# Side-chain swaps in a nanobody against CinA

The target was the C-terminal domain of CinA type S from Klebsiella pneumoniae: MTDSELMQLSEKIGRALKARGATVTTAESCTGGWIAKAITDIAGSSAWFERGFVTYSNEAKSQMIGVSEATLRDNGAVSEPVVVEMAIGALRAARADYAISVAASPGRMAAASKSRSARYGSASPA

The starting binder was a nanobody: QVQLVESGGGSVQAGGSLRLSCAASGTTLSSYSTGWFRQAPGKEREGVAALITSDGSTYYADSVKGRFTVSLDNAKNTVYLQMNSLKPEDTALYYCAAFYTIDGGDIILILPAYWGQGTQVTVSA

Co-folded model of the target and the binder:
């Protein structure tokens, strides 16, 4: 997903959240706050985005947003079970209506071209 | 249009059981990780259970482990929450949710997709 595609998605999400009077939070690992940046780049985003969480270590995921140590151990940090728990934990911690979560392998942002090669069905390149 | 409709809520005495249903239309639930959330008046919404699409694993909050079970019936396009040994503390509005997962191998993104309207569960002492 390119930065332009992420910006367009962020605009769509912001319009939907504003229409509902709803809020969103984020939980990110190894993205440098990429999703939170995309959200806050939209003018007026303080109406639907108050806070996000950036966690790098497994201990930080557990301590800040409550991801289970067992889930991290059994699945690894870049796994759907962990990223779902990140979303659940962030939702509660931020008192938000919705949560977006993302986990990436270290160095993922520098190797962004690899995301297109990991197609697993209906992936949509821009 | 995708809709999630919860049912099966009601009033029950402590120690009792209820089964909540979340029926989907306009999409196939097996394409989403699904979860149950609850919110009591004046409290934060909390996740109580989830079913993970990629590997079939489950998540349960510590407060409900051993008492609640989440499952999916693909034929009925319905996710269930079986709630046993109910306690007054379980009183809340219960929501079903579906999350869209984008898995690129070296990056995984979870997006909120759909939420139901909620079904009330009331547990009296």
């Amino acid at each position: 997903m390119t930065d332009s595609e992420l910006m367009q998605l962020s605009e769509k999400i912001g319009r939907a959240l504003k229409a509902r009077g709803a809020t969103v939070t984020t939980a990110e690992s190894c993205t440098g706050g990429w999703i939170a940046k995309a959200i806050t780049d939209i003018a007026g985003s303080s109406a639907w985005f108050e806070r996000g969480f950036v966690t790098y270590s497994n201990e930080a995921k557990s301590q800040m947003i409550g991801v289970s140590e067992a889930t991290l151990r059994d699945n690894g940090a870049v796994s759907e079970p962990v990223v779902v728990e990140m979303a659940i934990g962030a939702l509660r911690a931020a008192r938000a209506d919705y949560a977006i979560s993302v986990a990436a392998s270290p160095g993922r942002m520098a190797a962004a071209s690899k995301s297109r090669s990991a197609r697993y069905g209906s992936a949509s390149p821009a | 249009q995708v809709q999630l409709v919860e049912s099966g809520g009601g009033s029950v005495q402590a120690g009792g059981s209820l089964r909540l249903s979340c029926a989907a239309s306009g999409t196939t639930l097996s394409s989403y990780s699904t979860g149950w959330f609850r919110q009591a008046p004046g409290k934060e919404r909390e996740g109580v259970a989830a079913l993970i699409t990629s590997d079939g694993s489950t998540y349960y909050a510590d407060s409900v482990k051993g008492r609640f079970t989440v499952s999916l019936d693909n034929a009925k396009n319905t996710v269930y929450l079986q709630m046993n040994s109910l306690k007054p503390e379980d009183t809340a509005l219960y929501y079903c949710a579906a999350f869209y997962t984008i898995d690129g191998g070296d990056i995984i993104l979870i997006l909120p997709a759909y939420w139901g309207q909620g079904t009330q569960v009331t547990v009296s002492a």

Numbering is sequential along each chain, with no antibody scheme. All structures were modelled and all binding effects predicted from them, not measured.

The binder's CDR3 lay along a target strand, with D106, I108 and I110 forming backbone hydrogen bonds to target S105, A103 and S101. Binder S33, S54 and T101 hydrogen-bonded to target E80, while I52, Y59, F37 and W115 rested against helical target residues from E80 to L91. This design was the first baseline.

## S54Y/Y100F/G105S

Predicted affinity fell sharply with S54Y/Y100F/G105S. In CDR2, S54 had hydrogen-bonded to target E80, whereas Y100 and G105 in CDR3 had only grazed target S122 and V78. Losing the serine may have mattered, but the mutant could not be placed reliably, and no swap was isolated.

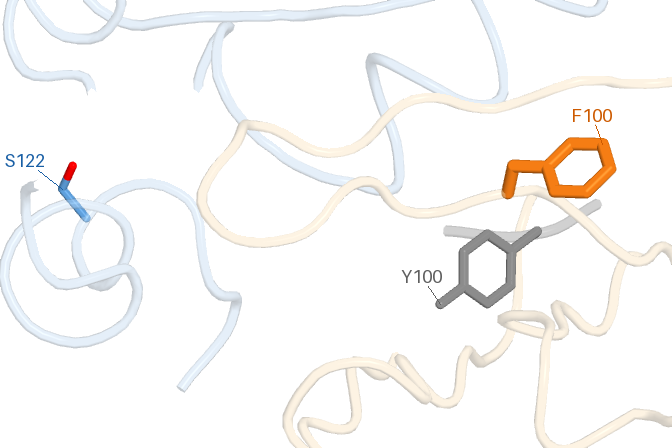
Y100F beside target S122, with the old side chain gray, the new one orange and the target blue. Each close-up shows one of several predicted models, with close polar atoms joined by dashes; the description keeps to bonds found in a majority of the models.

## I107V/I110L/L111Y

The CDR3 mutant I107V/I110L/L111Y ranked far lower. I107 had touched target V102, A104 and R108, I110 target V83 and V84, and L111 target I100. No dependable pose emerged, suggesting that hydrophobic character alone was not enough along this strand.

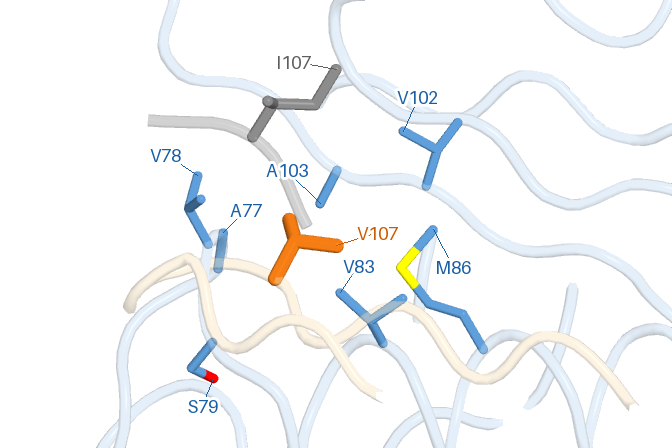
I107V overlaid on the baseline pose, near target V78, V83 and V102.

## F99M

F99M lowered predicted affinity. The CDR3 phenylalanine had made no steady target contact, while methionine reached target V84, so the contacts did not explain the decline.

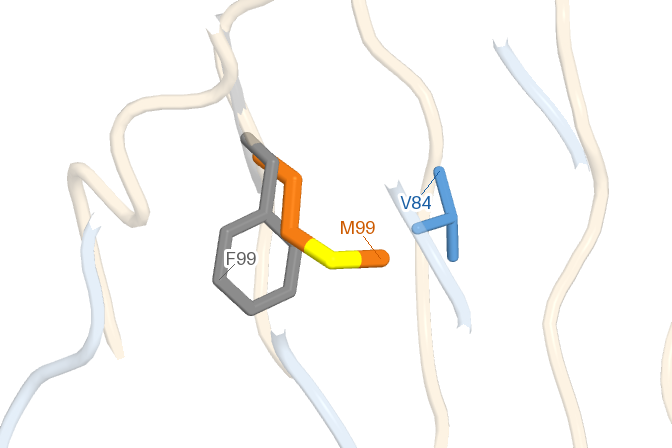
F99M beside target V84.

## D55W/G104D/I110V

D55W/G104D/I110V ranked higher and became the baseline. In CDR2, D55 had only brushed target N75 and P81, whereas tryptophan spread across both, plus S79 and E80. D104 made only glancing contacts, and V110 kept isoleucine's packing and backbone bond. The broad ring may have outweighed contacts lost by binder S54 and I107, although its contribution was not isolated.

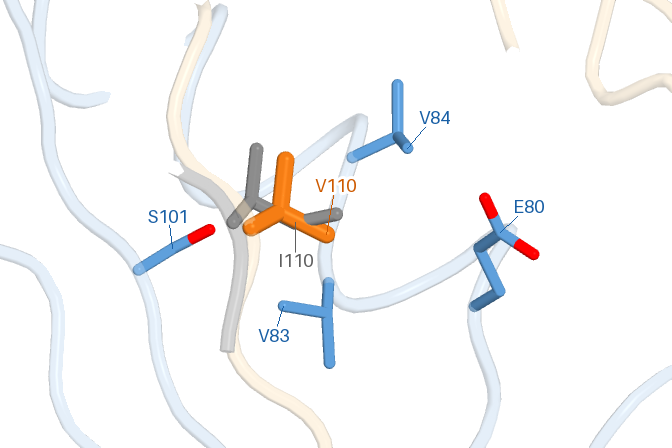
I110V with target E80, V83, V84 and S101.

## D106F

D106F was a much poorer predicted binder, with no reliable pose. The aspartate had formed a salt bridge with target R108 and a backbone bond with target S105. Phenylalanine removed the charge, but its rigid bulk may also have been hard to accommodate.

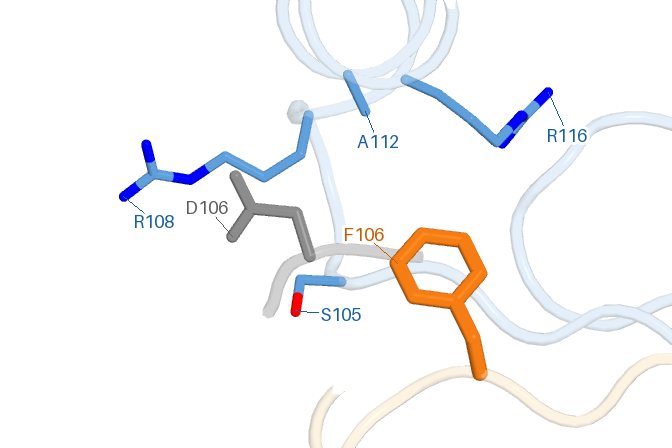
D106F overlaid on the baseline pose, near target S105 and R108.

## D106L/V110T

Predicted affinity was essentially unchanged by D106L/V110T, which was not kept. L106 lost the salt bridge but retained the backbone bond and packing against target R108. T110 preserved valine's contacts, while binder T101 let go of target E80. The bridge thus looked dispensable, pointing to shape as phenylalanine's problem.

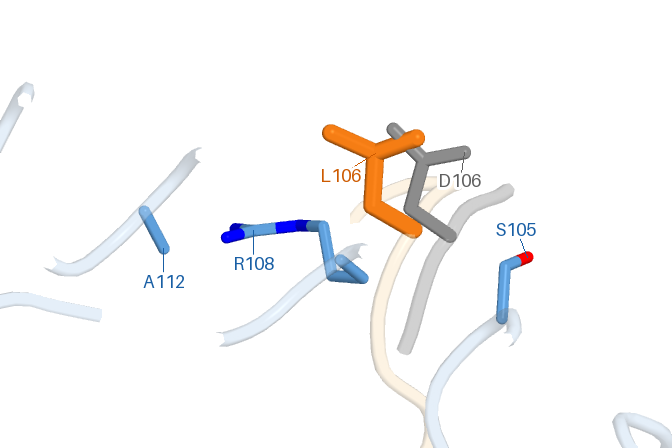
D106L with target S105, R108 and A112.

## T101S/I107L

Predicted affinity rose with T101S/I107L, and both swaps were carried forward. Serine kept threonine's hydrogen bond to target E80. Position 107 exchanged target M109 and A112 for W34, V102 and R108 while retaining A104, perhaps a better fit for leucine's branching. The salt bridge to target R108 also passed from binder D106 to D104.

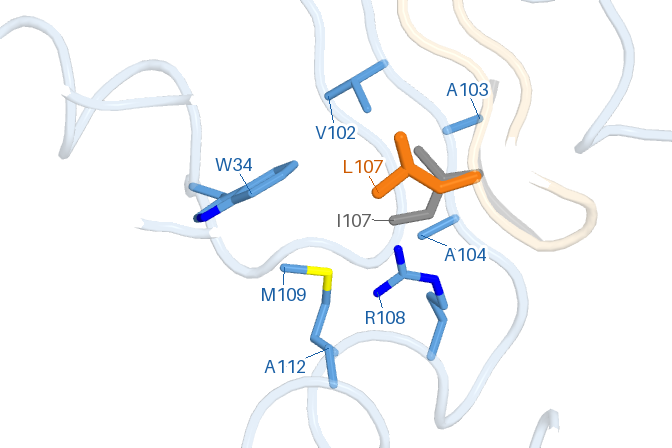
I107L among target W34, V102, A104, R108 and M109.

## A113L

A113L was expected to be a far weaker binder. This CDR3 alanine had no steady target contact, and the mutant's placement was uncertain, so the contacts offered no explanation.

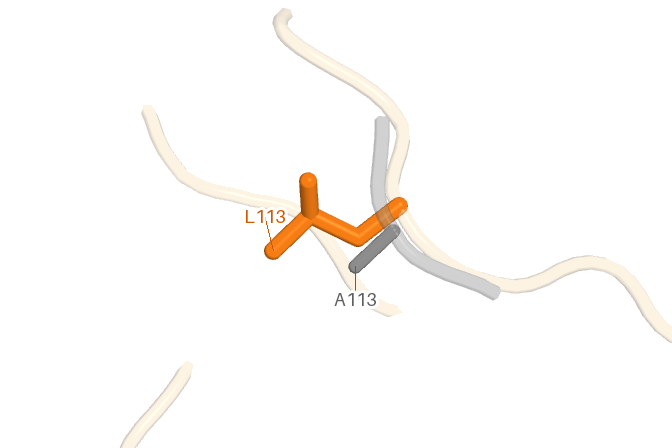
A113L overlaid on the baseline pose, with no target residue close enough to draw.

## Y59F/V110L

Y59F/V110L ranked far lower and gave no trustworthy pose. In CDR2, Y59 had lain against target E85 and I88, while V110 had covered target V83 and V84. Both mutants carrying L110 fared badly, hinting that leucine fitted poorly, though it was never tested alone.

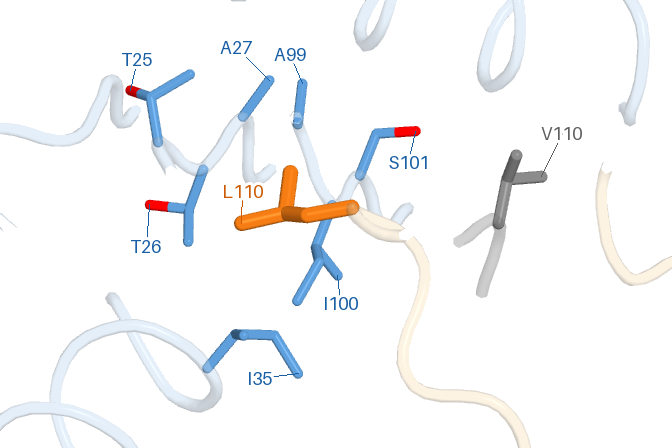
V110L overlaid on the baseline pose, near target A99, I100 and S101.

## P112I

P112I raised predicted affinity and entered the baseline. Proline had touched target Y98; isoleucine instead packed against target L91 and A99 and formed a backbone hydrogen bond with A99. Proline lacks an amide hydrogen, so replacing it plausibly extended the strand pairing. Binder F99, L109 and W115 also gained contacts with target I88, I100 and D97, respectively.

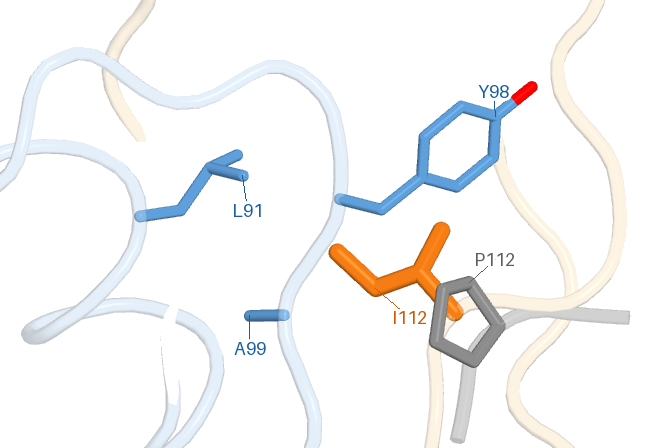
P112I with target L91, Y98 and A99.

## F99M on the updated baseline

This time F99M gave a better predicted binder and was kept. Phenylalanine had by now reached target V84 and I88, whereas methionine touched only V84, and binder D103 came close to the like-charged target E80. These contacts did not explain the gain, but the reversal showed that a swap's effect can depend on the surrounding sequence.

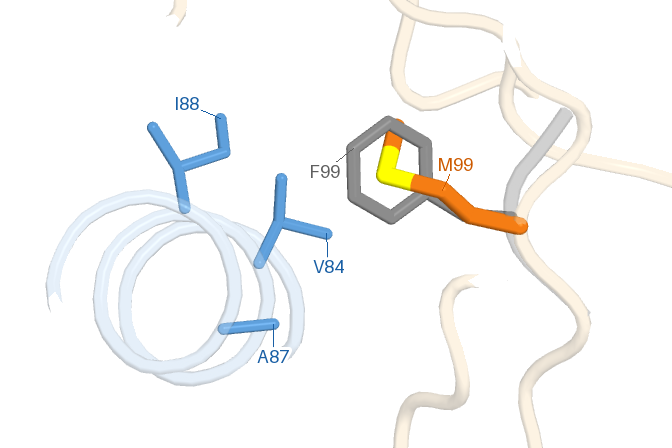
F99M with target V84, A87 and I88.

## L109S

With L109S, predicted affinity fell steeply, and no pose was convincing. Leucine had packed against I100 on the target strand, a hydrophobic contact that small, polar serine probably could not replace.

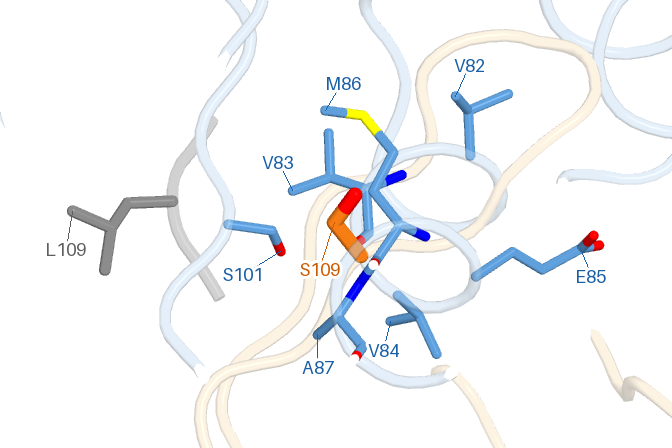
L109S overlaid on the baseline pose, near target V83, V84 and S101.

## V110Y

V110Y ranked far below the baseline. Tyrosine kept the packing against target V83 and V84 and the backbone bond to target S101, but the pose shifted. Binder W55 lost target N75, M99 lost target V84, and D104 lost its salt bridge. Making room for the ring apparently cost contacts elsewhere.

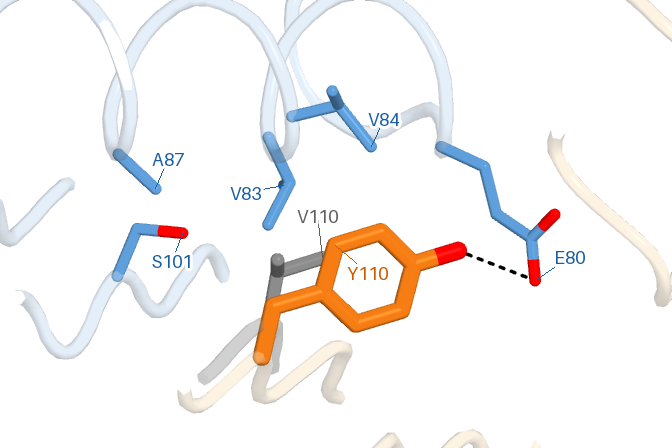
V110Y with target V83, V84, A87 and S101.

## I108S

Predicted affinity was much lower for I108S, which could not be positioned with confidence. Isoleucine had contacted target V78, S79, E80 and V83 while its backbone paired with target A103. Serine was probably too small and polar for that site.

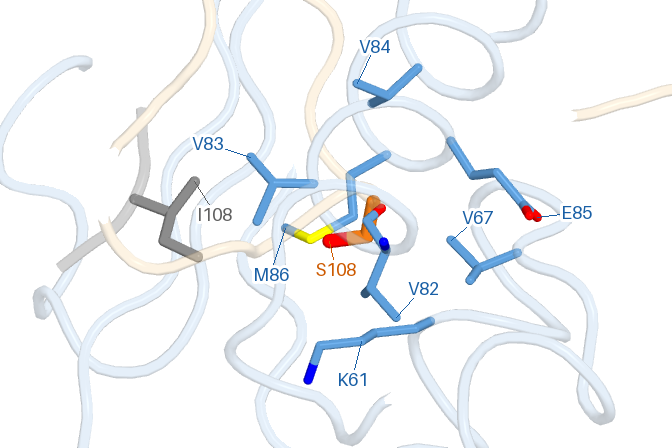
I108S overlaid on the baseline pose, near target V82, V83 and M86.

## Y114F

Y114F ranked about level and was not adopted. Neither ring at this CDR3 position touched the target steadily, so the hydroxyl seemed to matter little.

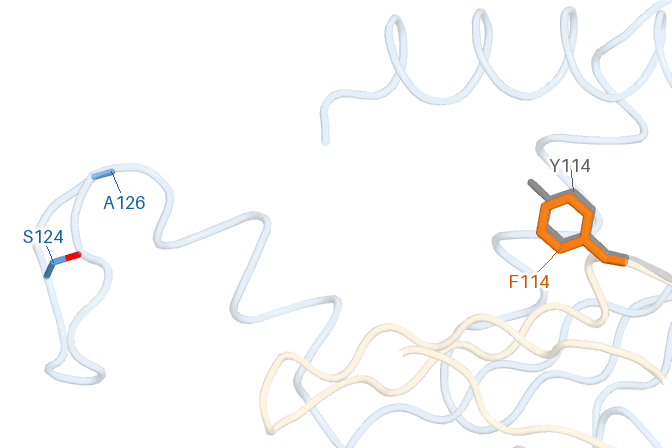
Y114F with target S124 and A126.

## S101T

The reversion S101T left predicted affinity about the same, and serine stayed. Both residues hydrogen-bonded to target E80, with threonine adding some packing. This suggested that I107L had driven the earlier paired gain, although the background had since changed.

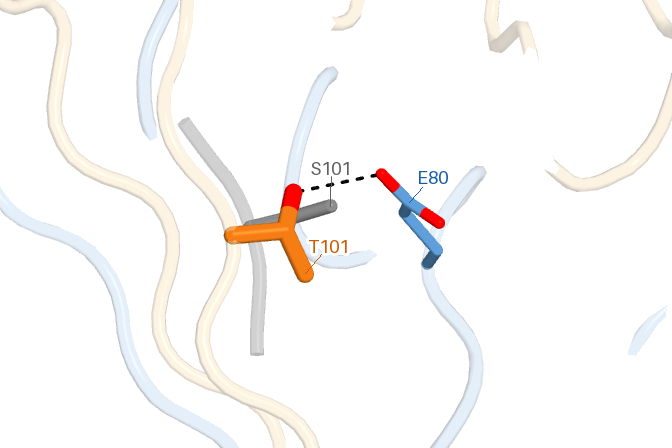
Binder S101T beside target E80.

## I108E/L109T

I108E/L109T was expected to be a much weaker binder and lacked a reliable pose. I108 had packed into the site around target V78 and V83, and L109 against target I100. Lost hydrophobic packing, a new negative charge near target E80, or both could have been responsible.

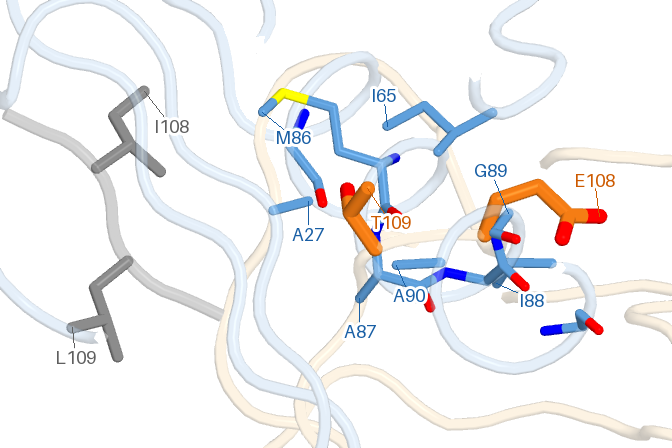
I108E/L109T overlaid on the baseline pose, near target V83, M86 and A87.

## I108V

I108V made little difference to predicted affinity and was not kept. Valine retained the contacts with target V78, S79, E80 and V83 and the backbone bond to A103, so a smaller branched hydrophobic residue apparently sufficed.

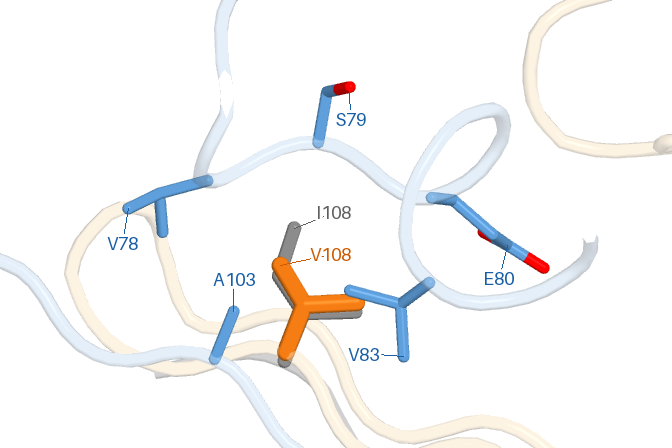
I108V with target V78, S79, E80, V83 and A103.

## The final design and what the target favored

The best design carried D55W/F99M/T101S/G104D/I107L/I110V/P112I and ranked far higher than the start, with a confidently modelled interface: QVQLVESGGGSVQAGGSLRLSCAASGTTLSSYSTGWFRQAPGKEREGVAALITSWGSTYYADSVKGRFTVSLDNAKNTVYLQMNSLKPEDTALYYCAAMYSIDDGDLILVLIAYWGQGTQVTVSA

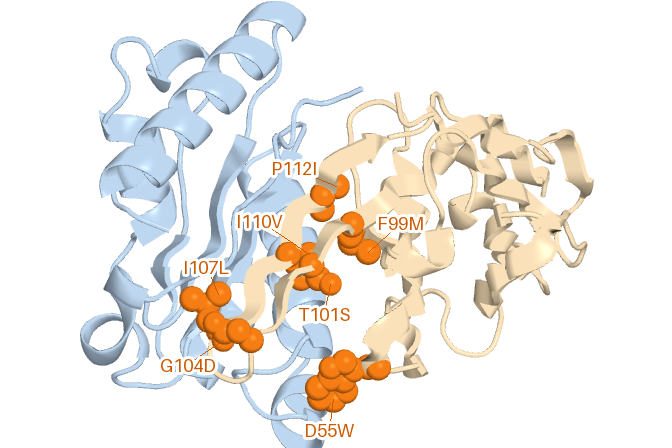
The final complex, with the target pale blue, the binder pale orange and the changed side chains as orange spheres.

The predictions favored a CDR3 that paired with the target strand, bonding the backbone at binder positions 106, 108, 110 and 112 to target S105, A103, S101 and A99. Its preferred side chains were aliphatic: leucine at 107 and 109, isoleucine or valine at 108, and isoleucine rather than proline at 112. Position 110 suited a compact beta-branched residue such as valine.

Around this core, the best model placed small hydroxyl residues at binder 33, 54 and 101 against target E80, with W55 alongside. Binder F37, Y59 and W115 covered the patch around target I88 and L91, and acidic E44, E46 and D104 met target arginines, though none of these was tested singly. Methionine at binder 99 helped only in the later background.

The predictions disfavored polar residues at binder 108 and 109, aromatic rings at 106 and 110, and leucine at 113 and possibly 110.